User: The target is the phosphocarrier protein HPr from Eubacteriales: MVKRKVVVVAKAGLHARPANLLTKEAQHFHSSVEISVGGSLYNAKSLIGILAAGVDCGTEIEVVCDGTDEKEACEAVTNLITGGMGE

The starting antibody Fv, numbered sequentially along each chain, is: VH: QVQLQESGPGLVKPSETLSLTCTVSGFSMSYSNLHWVRQAPGKGLEWLGVILHAIIALYNTPFTSRLTISVDTSKNQFSLKLSSVTAADTAVYYCARQENQYLLHWGQGTLVTVSS VL: EIVLTQSPDFQSVTPKEKVTITCRASQSVGDALHWYQQKPDQSPKLLIKHASTLESGIPSRFSGSGSGTDFTLTINSLEAEDAATYYCQQGKDPLTTFGQGTKLEIK

Predicted starting complex, target first:
């Protein structure tokens, strides 16, 4: 299991377009990929889960990856988030 | 400042479609989770559904065949349509905006009576 | 579906007494349990978020505790204005649910 804290920099937070990009990136990996928001875990491979989490710009979240490719998954997902997800 | 206000007819005939509109201000519907909740007279709160960021609607299981939630971003409105109503659908209907995991901002509610 | 069961359904209370209301979830919701107050002819008002955090502007006589499946709302030294119906709500599932409510009346 690998955990990494990141701050959402996308101007409108994890709304539809960034959330879709995040979901597609997370689905690339065999490991489970979750984000911790306000003490609750959300499946990063689920678009509905990410949108329901209500994440705004500037929110600190924790990316949690667990599986055979957990290091690669955590690095790819955190890089996408810190890179602004095209926003 | 965040505001929500329900509007629509107060009386609907059985078997017809109940239509309500929530007019919003002070936030973007495209970045918000917006809910409908109802309360029958003397009863508890019943969650009906949510529209997530103006693109995905989720409905409470008993309502999936009768309920539609939709958005008109140009008018700052989101709407509820409930088909084939009966007296059991008589309630005060609230719209609400989600903050984090909870419903922080509520409309004042509007009573809808289903009667012949 | 996550079912929330409140106890009691109804309670007649005397001012200045301590009141406790419970909410039990059918499965773990972590700390994603929130409490609302609803006075007659008013919209629900958020009291406590994430089991134990008071919302801004809520009197300190209100407190919450618990995690997982068992939660408690406490009113220390009840005031007459606290006569209302109280609801718990789980925010863990996108298909959110409310408890059936607990009505408090003042003697």
């Amino acid at each position: 299991m690998v955990k990494r804290k990141v701050v959402v920099v996308a101007k409108a937070g994890l709304h539809a377009r960034p959330a879709n990009l995040l979901t597609k990136e997370a689905q690339h990996f065999h490991s489970s990929v979750e984000i911790s928001v306000g003490g609750s875990l959300y499946n990063a491979k689920s678009l509905i889960g990410i949108l329901a989490a209500g994440v705004d710009c500037g929110t600190e979240i924790e990316v949690v990856c667990d599986g055979t490719d957990e290091k690669e998954a955590c690095e790819a997902v955190t890089n996408l988030i810190t890179g602004g997800m095209g926003e | 400042q965040v505001q929500l206000q329900e509007s629509g007819p107060g009386l609907v005939k059985p078997s017809e479609t109940l239509s309500l509109t929530c007019t919003v201000s002070g936030f973007s519907m495209s970045y918000s989770n917006l809910h409908w909740v109802r309360q029958a007279p003397g009863k508890g709160l019943e969650w009906l559904g949510v529209i997530l960021h103006a693109i995905i609607a989720l409905y409470n299981t008993p309502f999936t065949s009768r309920l539609t939630i939709s958005v008109d971003t140009s008018k700052n409105q989101f709407s509820l349509k409930l088909s084939s109503v009966t007296a059991a659908d008589t309630a005060v209907y609230y719209c609400a905006r989600q903050e984090n995991q909870y419903l922080l901002h509520w409309g004042q509610g509007t009573l809808v009576t289903v009667s012949s | 579906e996550i079912v929330l069961t409140q106890s009691p359904d109804f309670q007649s209370v005397t001012p200045k007494e301590k009141v406790t209301i419970t909410c039990r979830a059918s499965q773990s919701v972590g700390d994603a349990l929130h409490w609302y107050q609803q006075k007659p002819d008013q919209s629900p008002k958020l009291l406590i978020k994430h089991a134990s955090t008071l919302e801004s502007g809520i009197p300190s006589r209100f407190s919450g505790s618990g995690s997982g499946t068992d939660f408690t709302l406490t009113i220390n030294s009840l005031e007459a204005e606290d006569a209302a119906t109280y609801y718990c709500q789980q925010g863990k599932d996108p298909l959110t649910t409310f408890g059936q409510g607990t009505k408090l009346e003042i003697k």

Reply: The structures and effects on binding are all computed, so they are plausible estimates rather than measurements.

User: With H: and L: marking the antibody's heavy and light chains, and target residues unprefixed, what does H:Leu52Tyr do?

Reply: H:Leu52, in CDR-H2, rests against the target's helical residues Ile48 and Leu51. With tyrosine, the modelled interaction gets weaker, so the starting design remains the incumbent, the best so far. No reliable pose emerges, but the ring may be too bulky for this hydrophobic spot.

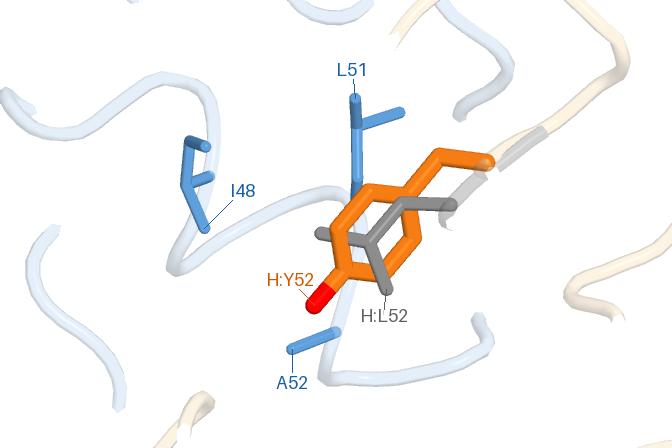
H:Leu52Tyr, with the old side chain gray, the new one orange, and target residues Ile48, Leu51 and Ala52 blue. In every panel, a dashed line is a polar contact in that particular model; a bond that most other predictions lack is treated as absent in the text.

User: What about H:Asn33Val + L:Ala32Ser + L:Gly91Trp?

Reply: H:Asn33 in CDR-H1 hydrogen-bonds to the backbone of Leu51, while L:Ala32 in CDR-L1 grazes Ser40 and L:Gly91 in CDR-L3 grazes Tyr42. Computed binding goes down sharply, and the antibody's placement is uncertain. Valine cannot make the asparagine's bond, though any of these replacements could contribute.

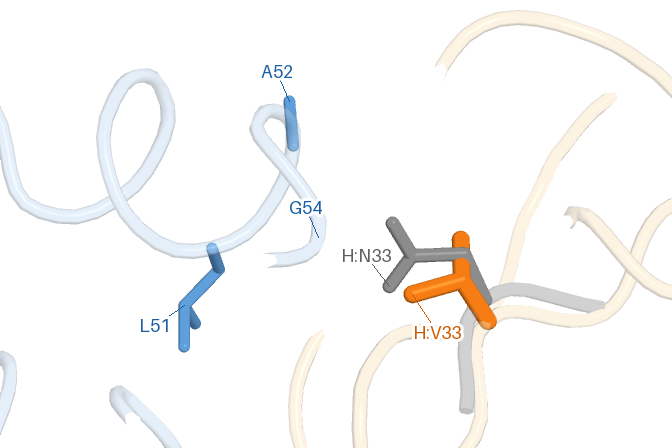
H:Asn33Val, laid onto the incumbent's pose, near target Leu51, Ala52 and Gly54.

User: And H:Asn33Leu alone?

Reply: This swaps the amide bonded to Leu51 for a hydrocarbon of similar size. The variant is predicted to bind far worse. There is no dependable pose to inspect, but the result suggests that the polar group matters.

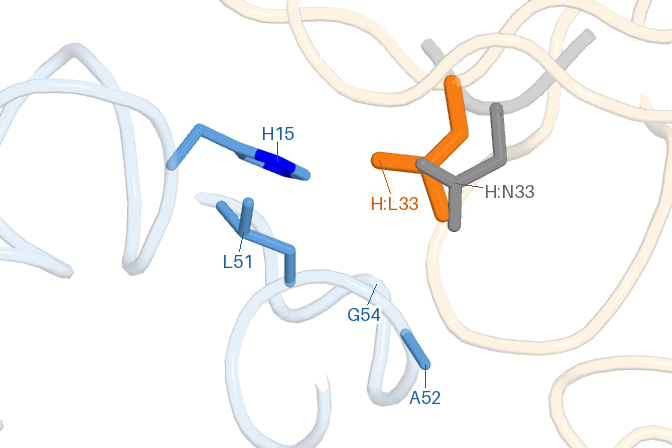
H:Asn33Leu among target His15, Leu51, Ala52 and Gly54.

User: The next step is H:Ile56Phe. How does it fare?

Reply: H:Ile56 in CDR-H2 lies against Leu47 and Ile48. Predicted binding is about the same, and the incumbent stays. Phenylalanine keeps both neighbours and reaches Leu51, while H:Ile55 loses touch with that residue, perhaps an even trade.

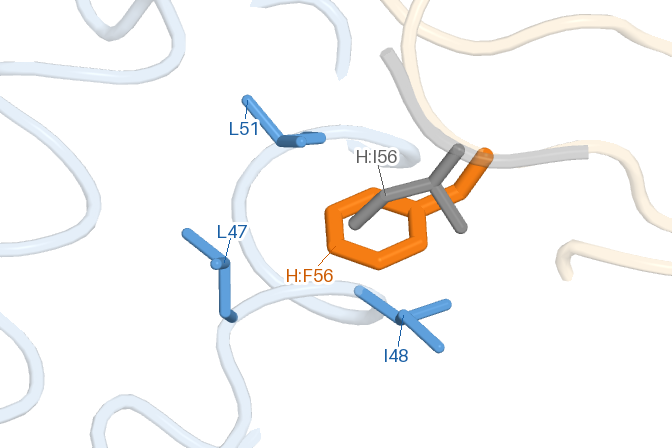
H:Ile56Phe beside target Leu47, Ile48 and Leu51.

User: What happens with H:Asn100Asp?

Reply: H:Asn100 in CDR-H3 only brushes Ala52 and Ala53. The variant comes out behind in the prediction, with no trustworthy pose. A negative charge may be unwelcome in a loop where H:Glu99 already sits near the target's Asp56.

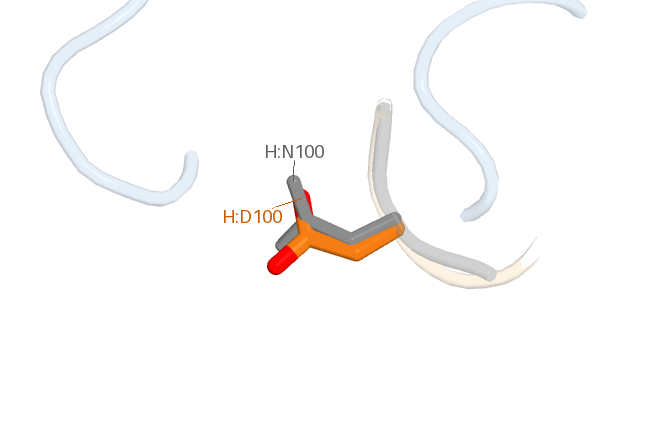
H:Asn100Asp, with no target residue close enough to be drawn.

User: How about H:His53Gln + L:Asp31Asn + L:Pro94His?

Reply: H:His53 in CDR-H2 contacts His15 and Leu51, L:Asp31 in CDR-L1 skims Gly38 and Ser40, and L:Pro94 in CDR-L3 rests on Ala52. Computed binding hardly moves, so none is kept. The glutamine retains both contacts and bonds to the Ala16 backbone, and the asparagine settles against Gly38. However, L:His94 scarcely reaches Ala52, and H:Ile55, H:Ile56 and H:Leu58 lose hydrophobic contacts. Gains and losses may cancel.

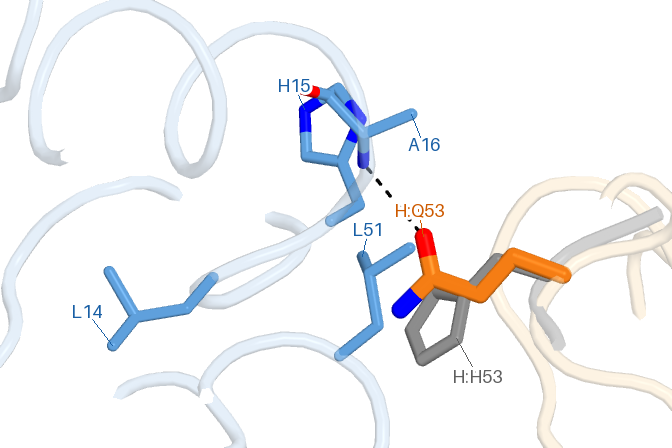
H:His53Gln with target Leu14, His15, Ala16 and Leu51.

User: What does H:Ala54Ile do?

Reply: H:Ala54 in CDR-H2 has no consistent contact with the target. The prediction is essentially level, and alanine stays. Isoleucine finds no steady partner either, which probably explains the indifference, although H:Ile55 slips off Leu51.

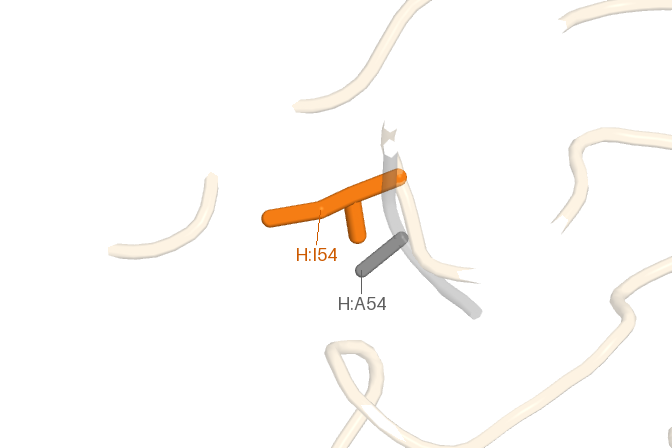
H:Ala54Ile, with no target residue within drawing range.

User: And H:Leu52Ala?

Reply: This shortens the leucine lying on Ile48 and Leu51. The variant is expected to be a much weaker binder, and its pose is unresolved. Since tyrosine also falls behind, the site seems to need a medium-sized hydrophobic side chain.

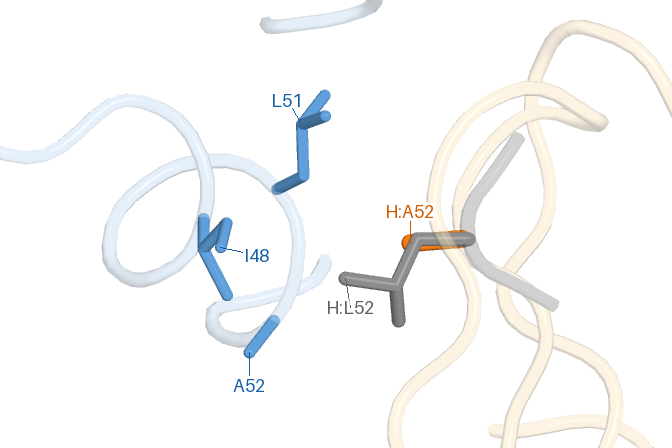
H:Leu52Ala facing target Ile48, Leu51 and Ala52.

User: What comes of H:Tyr31Leu?

Reply: H:Tyr31 in CDR-H1 leans on Ala12 and His15. The modelled interaction is about as strong as before, so tyrosine remains. Leucine covers the same residues, suggesting that the ring is dispensable here. Elsewhere, H:Gln101 loses its hydrogen bond to Ser40.

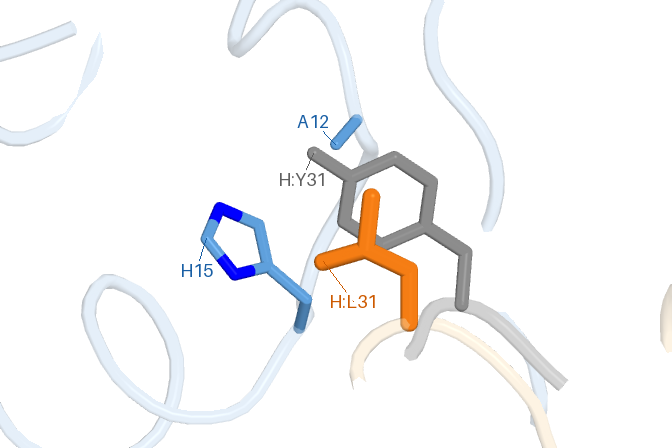
H:Tyr31Leu next to target Ala12 and His15.

User: What about H:His53Ser?

Reply: The histidine sits against the target's His15 and Leu51. With serine, computed binding goes up, and this becomes the incumbent. Serine hydrogen-bonds to His15, and H:Tyr31 trades its packing on that residue for a backbone hydrogen bond. L:Asp31 also meets Gly38, while H:Gln101 loses its bond to Ser40. A small polar side chain probably gives His15 room to form these bonds.

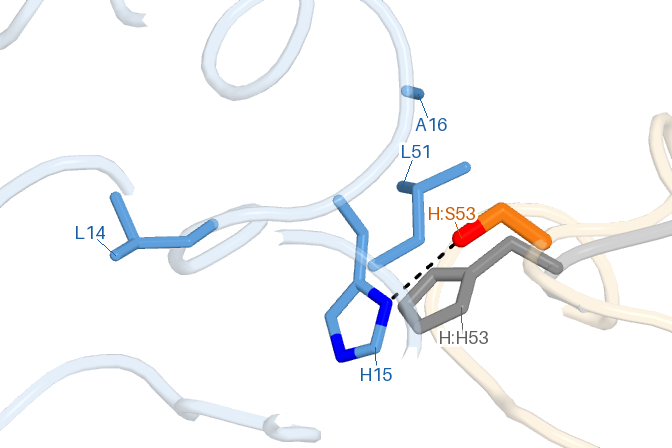
H:His53Ser near target Leu14, His15, Ala16 and Leu51.

User: How does H:Asn33Asp + H:Ile55Thr + L:Gly30His compare with that?

Reply: H:Asn33 bonds to the Leu51 backbone, H:Ile55 in CDR-H2 touches the same residue, and L:Gly30 in CDR-L1 just reaches Gly39 and Ser40. The combination comes out far behind in the prediction and is dropped. No convincing pose is found. Aspartate cannot donate a hydrogen bond as asparagine does, a plausible cause that this step does not isolate.

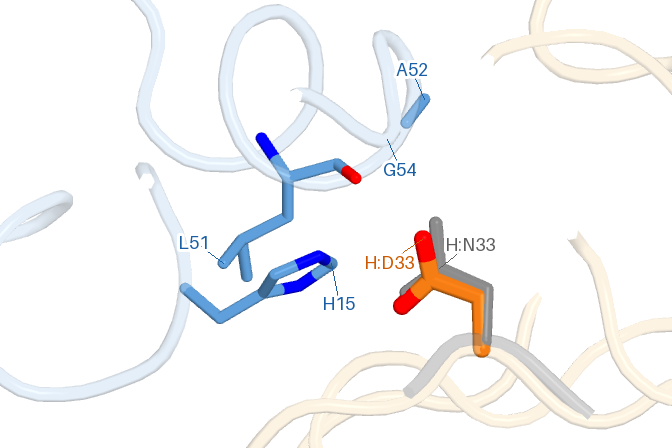
H:Asn33Asp, laid onto the incumbent's pose, with target His15, Leu51, Ala52 and Gly54.

User: And L:Gly30Gln by itself?

Reply: The glycine makes only glancing contact with Gly39 and Ser40. The modelled interaction gets much stronger, and glutamine is carried forward. It lies against Ser40 and hydrogen-bonds to the Leu41 backbone. L:Asp31 shifts from Gly38 to Gly39, bonding to its backbone, and H:Tyr31 reaches Lys11. The long amide side chain seems to bridge a gap to the target's strand and anchor the loop.

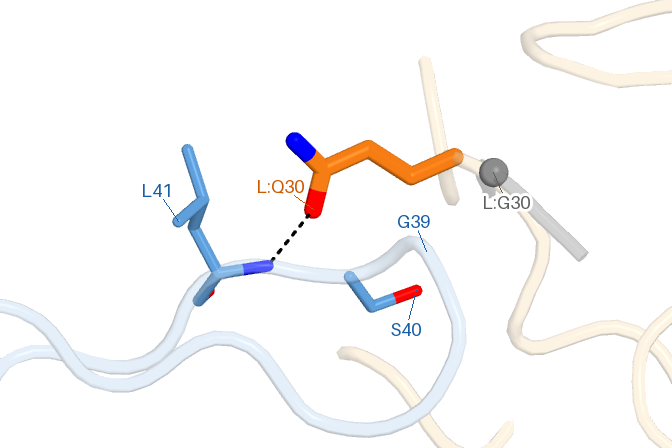
L:Gly30Gln alongside target Gly39, Ser40 and Leu41.

User: What is the effect of H:Asn33His?

Reply: The asparagine still holds the Leu51 backbone. With histidine, the antibody is predicted to bind far worse, so asparagine stays. Histidine keeps the bond and presses against His15 and Leu51. Although other loops gain contacts, H:Tyr31 loses Lys11 and its bond to His15, and H:Leu52 loses Ala52. The bond alone appears insufficient, as the larger ring probably displaces its neighbours.

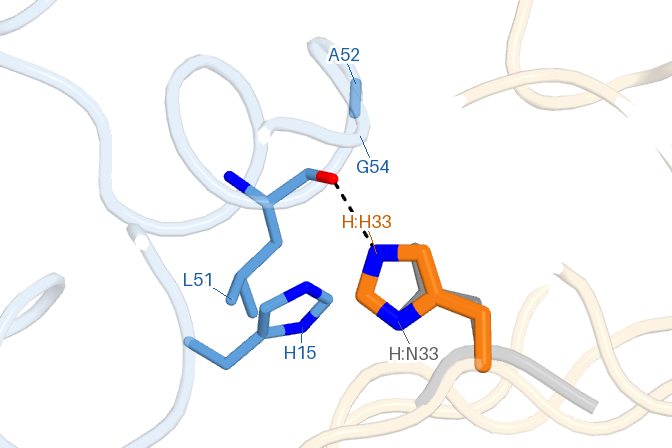
H:Asn33His beside target His15, Leu51, Ala52 and Gly54.

User: What about H:Tyr31Asp + H:Gln101Asn + L:Ala32Gly?

Reply: H:Tyr31 touches Lys11 and Ala12 and bonds through its backbone to His15. H:Gln101 in CDR-H3 rests on Tyr42, and the L:Ala32 backbone bonds to Ser40. Computed binding goes down, leaving the incumbent in place. Both backbone bonds survive, H:Asn101 bonds to Tyr42, and L:His50 in CDR-L2 engages Gly38. But H:Asp31 misses Lys11, H:Leu52 leaves Ala52, and L:Asp31 loses bonds to Gly39 and Ser40. The smaller residues may loosen the fit, though none can be singled out.

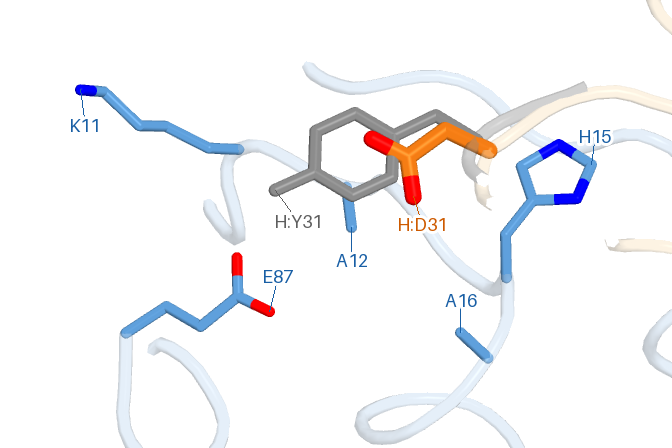
H:Tyr31Asp with target Lys11, Ala12, His15, Ala16 and Glu87.

User: How does H:Asn100Gly + L:Asp31Leu + L:Lys92Phe fare?

Reply: H:Asn100 shares a backbone-to-backbone hydrogen bond with Gly54. L:Asp31 bonds to Gly39 and Ser40, and L:Lys92 in CDR-L3 bonds to the Leu41 backbone and touches Tyr42. The variant comes out ahead in the prediction and becomes the incumbent. Glycine only skims Ala53, Gly54 and Asp56. Leucine keeps the packing on Gly39 and the backbone bond to Ser40, and phenylalanine lies against Tyr42. L:Gln30 adds packing on Leu41, and L:His50 on Gly38. Closer packing with fewer charges to bury may outweigh the lost hydrogen bonds, but the credit belongs to the set.

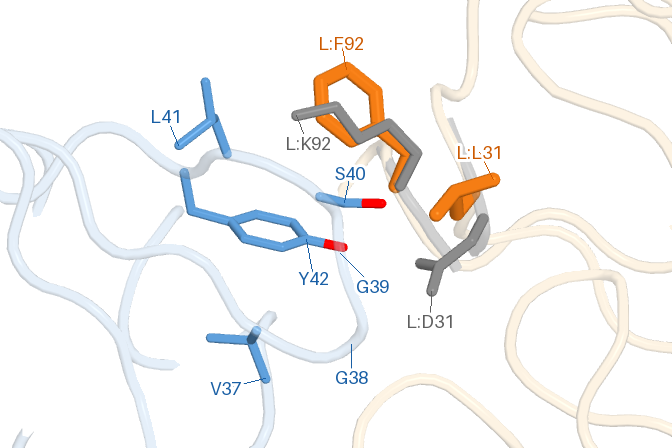
L:Asp31Leu + L:Lys92Phe along the target stretch from Val37 to Tyr42.

User: What does H:Ser53Leu do?

Reply: The serine hydrogen-bonds to His15. The variant is expected to be a much weaker binder, so serine stays. Leucine touches His15, Ala16 and Leu51, and H:Ile56 meets Ile48, but the serine's bond is gone. H:Tyr31 loses Lys11 and its own bond to His15, and H:Leu52 loses Leu51. Nonpolar bulk seems a poor substitute for this polar network.

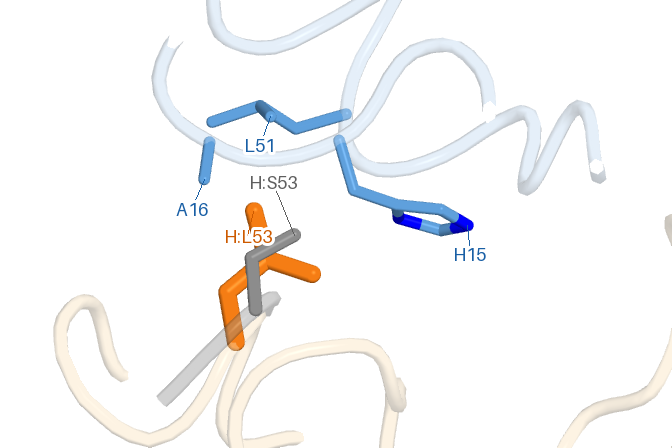
H:Ser53Leu among target His15, Ala16 and Leu51.

User: And L:Leu31Ile?

Reply: The leucine lies on Gly39 and bonds through its backbone to Ser40. Predicted binding is practically unchanged, and the incumbent stays. Isoleucine makes the same contacts, so the side chain's branching appears to matter little.

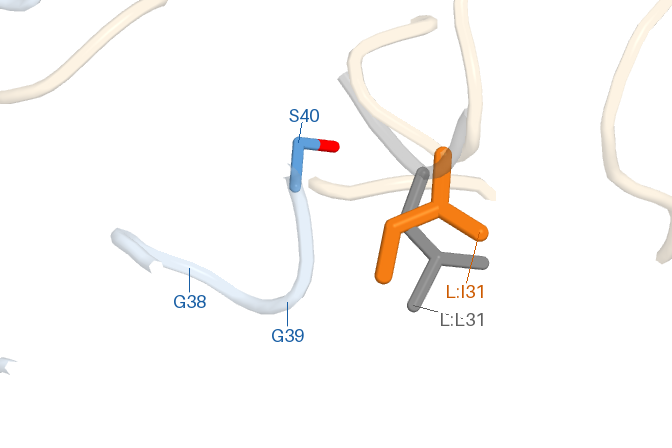
L:Leu31Ile near target Gly38, Gly39 and Ser40.

User: Which design is best overall?

Reply: It carries H:His53Ser + H:Asn100Gly + L:Gly30Gln + L:Asp31Leu + L:Lys92Phe. It is predicted to bind far better than the start, and its interface is modelled with confidence.

Its sequence is: VH: QVQLQESGPGLVKPSETLSLTCTVSGFSMSYSNLHWVRQAPGKGLEWLGVILSAIIALYNTPFTSRLTISVDTSKNQFSLKLSSVTAADTAVYYCARQEGQYLLHWGQGTLVTVSS VL: EIVLTQSPDFQSVTPKEKVTITCRASQSVQLALHWYQQKPDQSPKLLIKHASTLESGIPSRFSGSGSGTDFTLTINSLEAEDAATYYCQQGFDPLTTFGQGTKLEIK

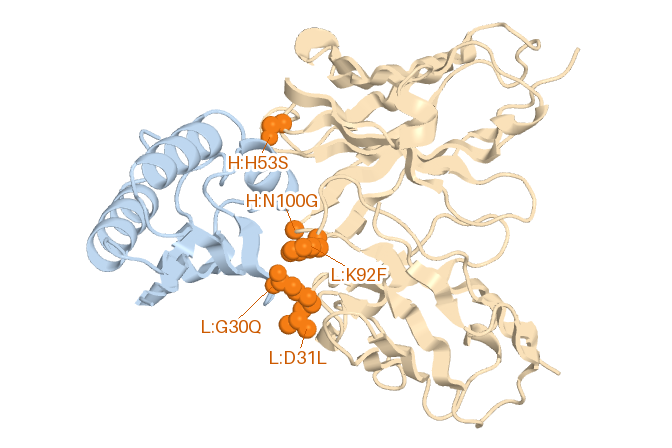
The whole final complex, with the target pale blue, the antibody pale orange, and side chains that differ from the start as orange spheres.

User: What does this target want from a binder?

Reply: At the target's helix, the predictions favor fitted hydrophobic contact alongside amides that bond to the backbone. H:Leu52 and L:Pro94 together cover Ile48, Leu51 and Ala52, while H:Asn33, H:Gln98 and H:Gln101 bond to the backbones of Leu51, Ala52 and Ala53, respectively.

At His15, they favor the small, polar H:Ser53, supported by the backbone of H:Tyr31, whose side chain covers Lys11 and Ala12.

From Gly38 to Tyr42, they favor the long amide of L:Gln30 reaching the Leu41 backbone, with backbone bonds from L:Leu31 and L:Ala32 to Ser40 and with L:His50 against Gly38. Leucine or isoleucine serves at L:31, and L:Phe92 meets Tyr42, though the predicted benefit of these nonpolar residues is seen only together with H:Gly100.

The predictions argue against replacing H:Asn33, making H:Leu52 much smaller or larger, putting hydrophobic bulk at H:53, or adding a negative charge at H:100. Larger hydrophobic residues at H:54 and H:56 bring no computed gain.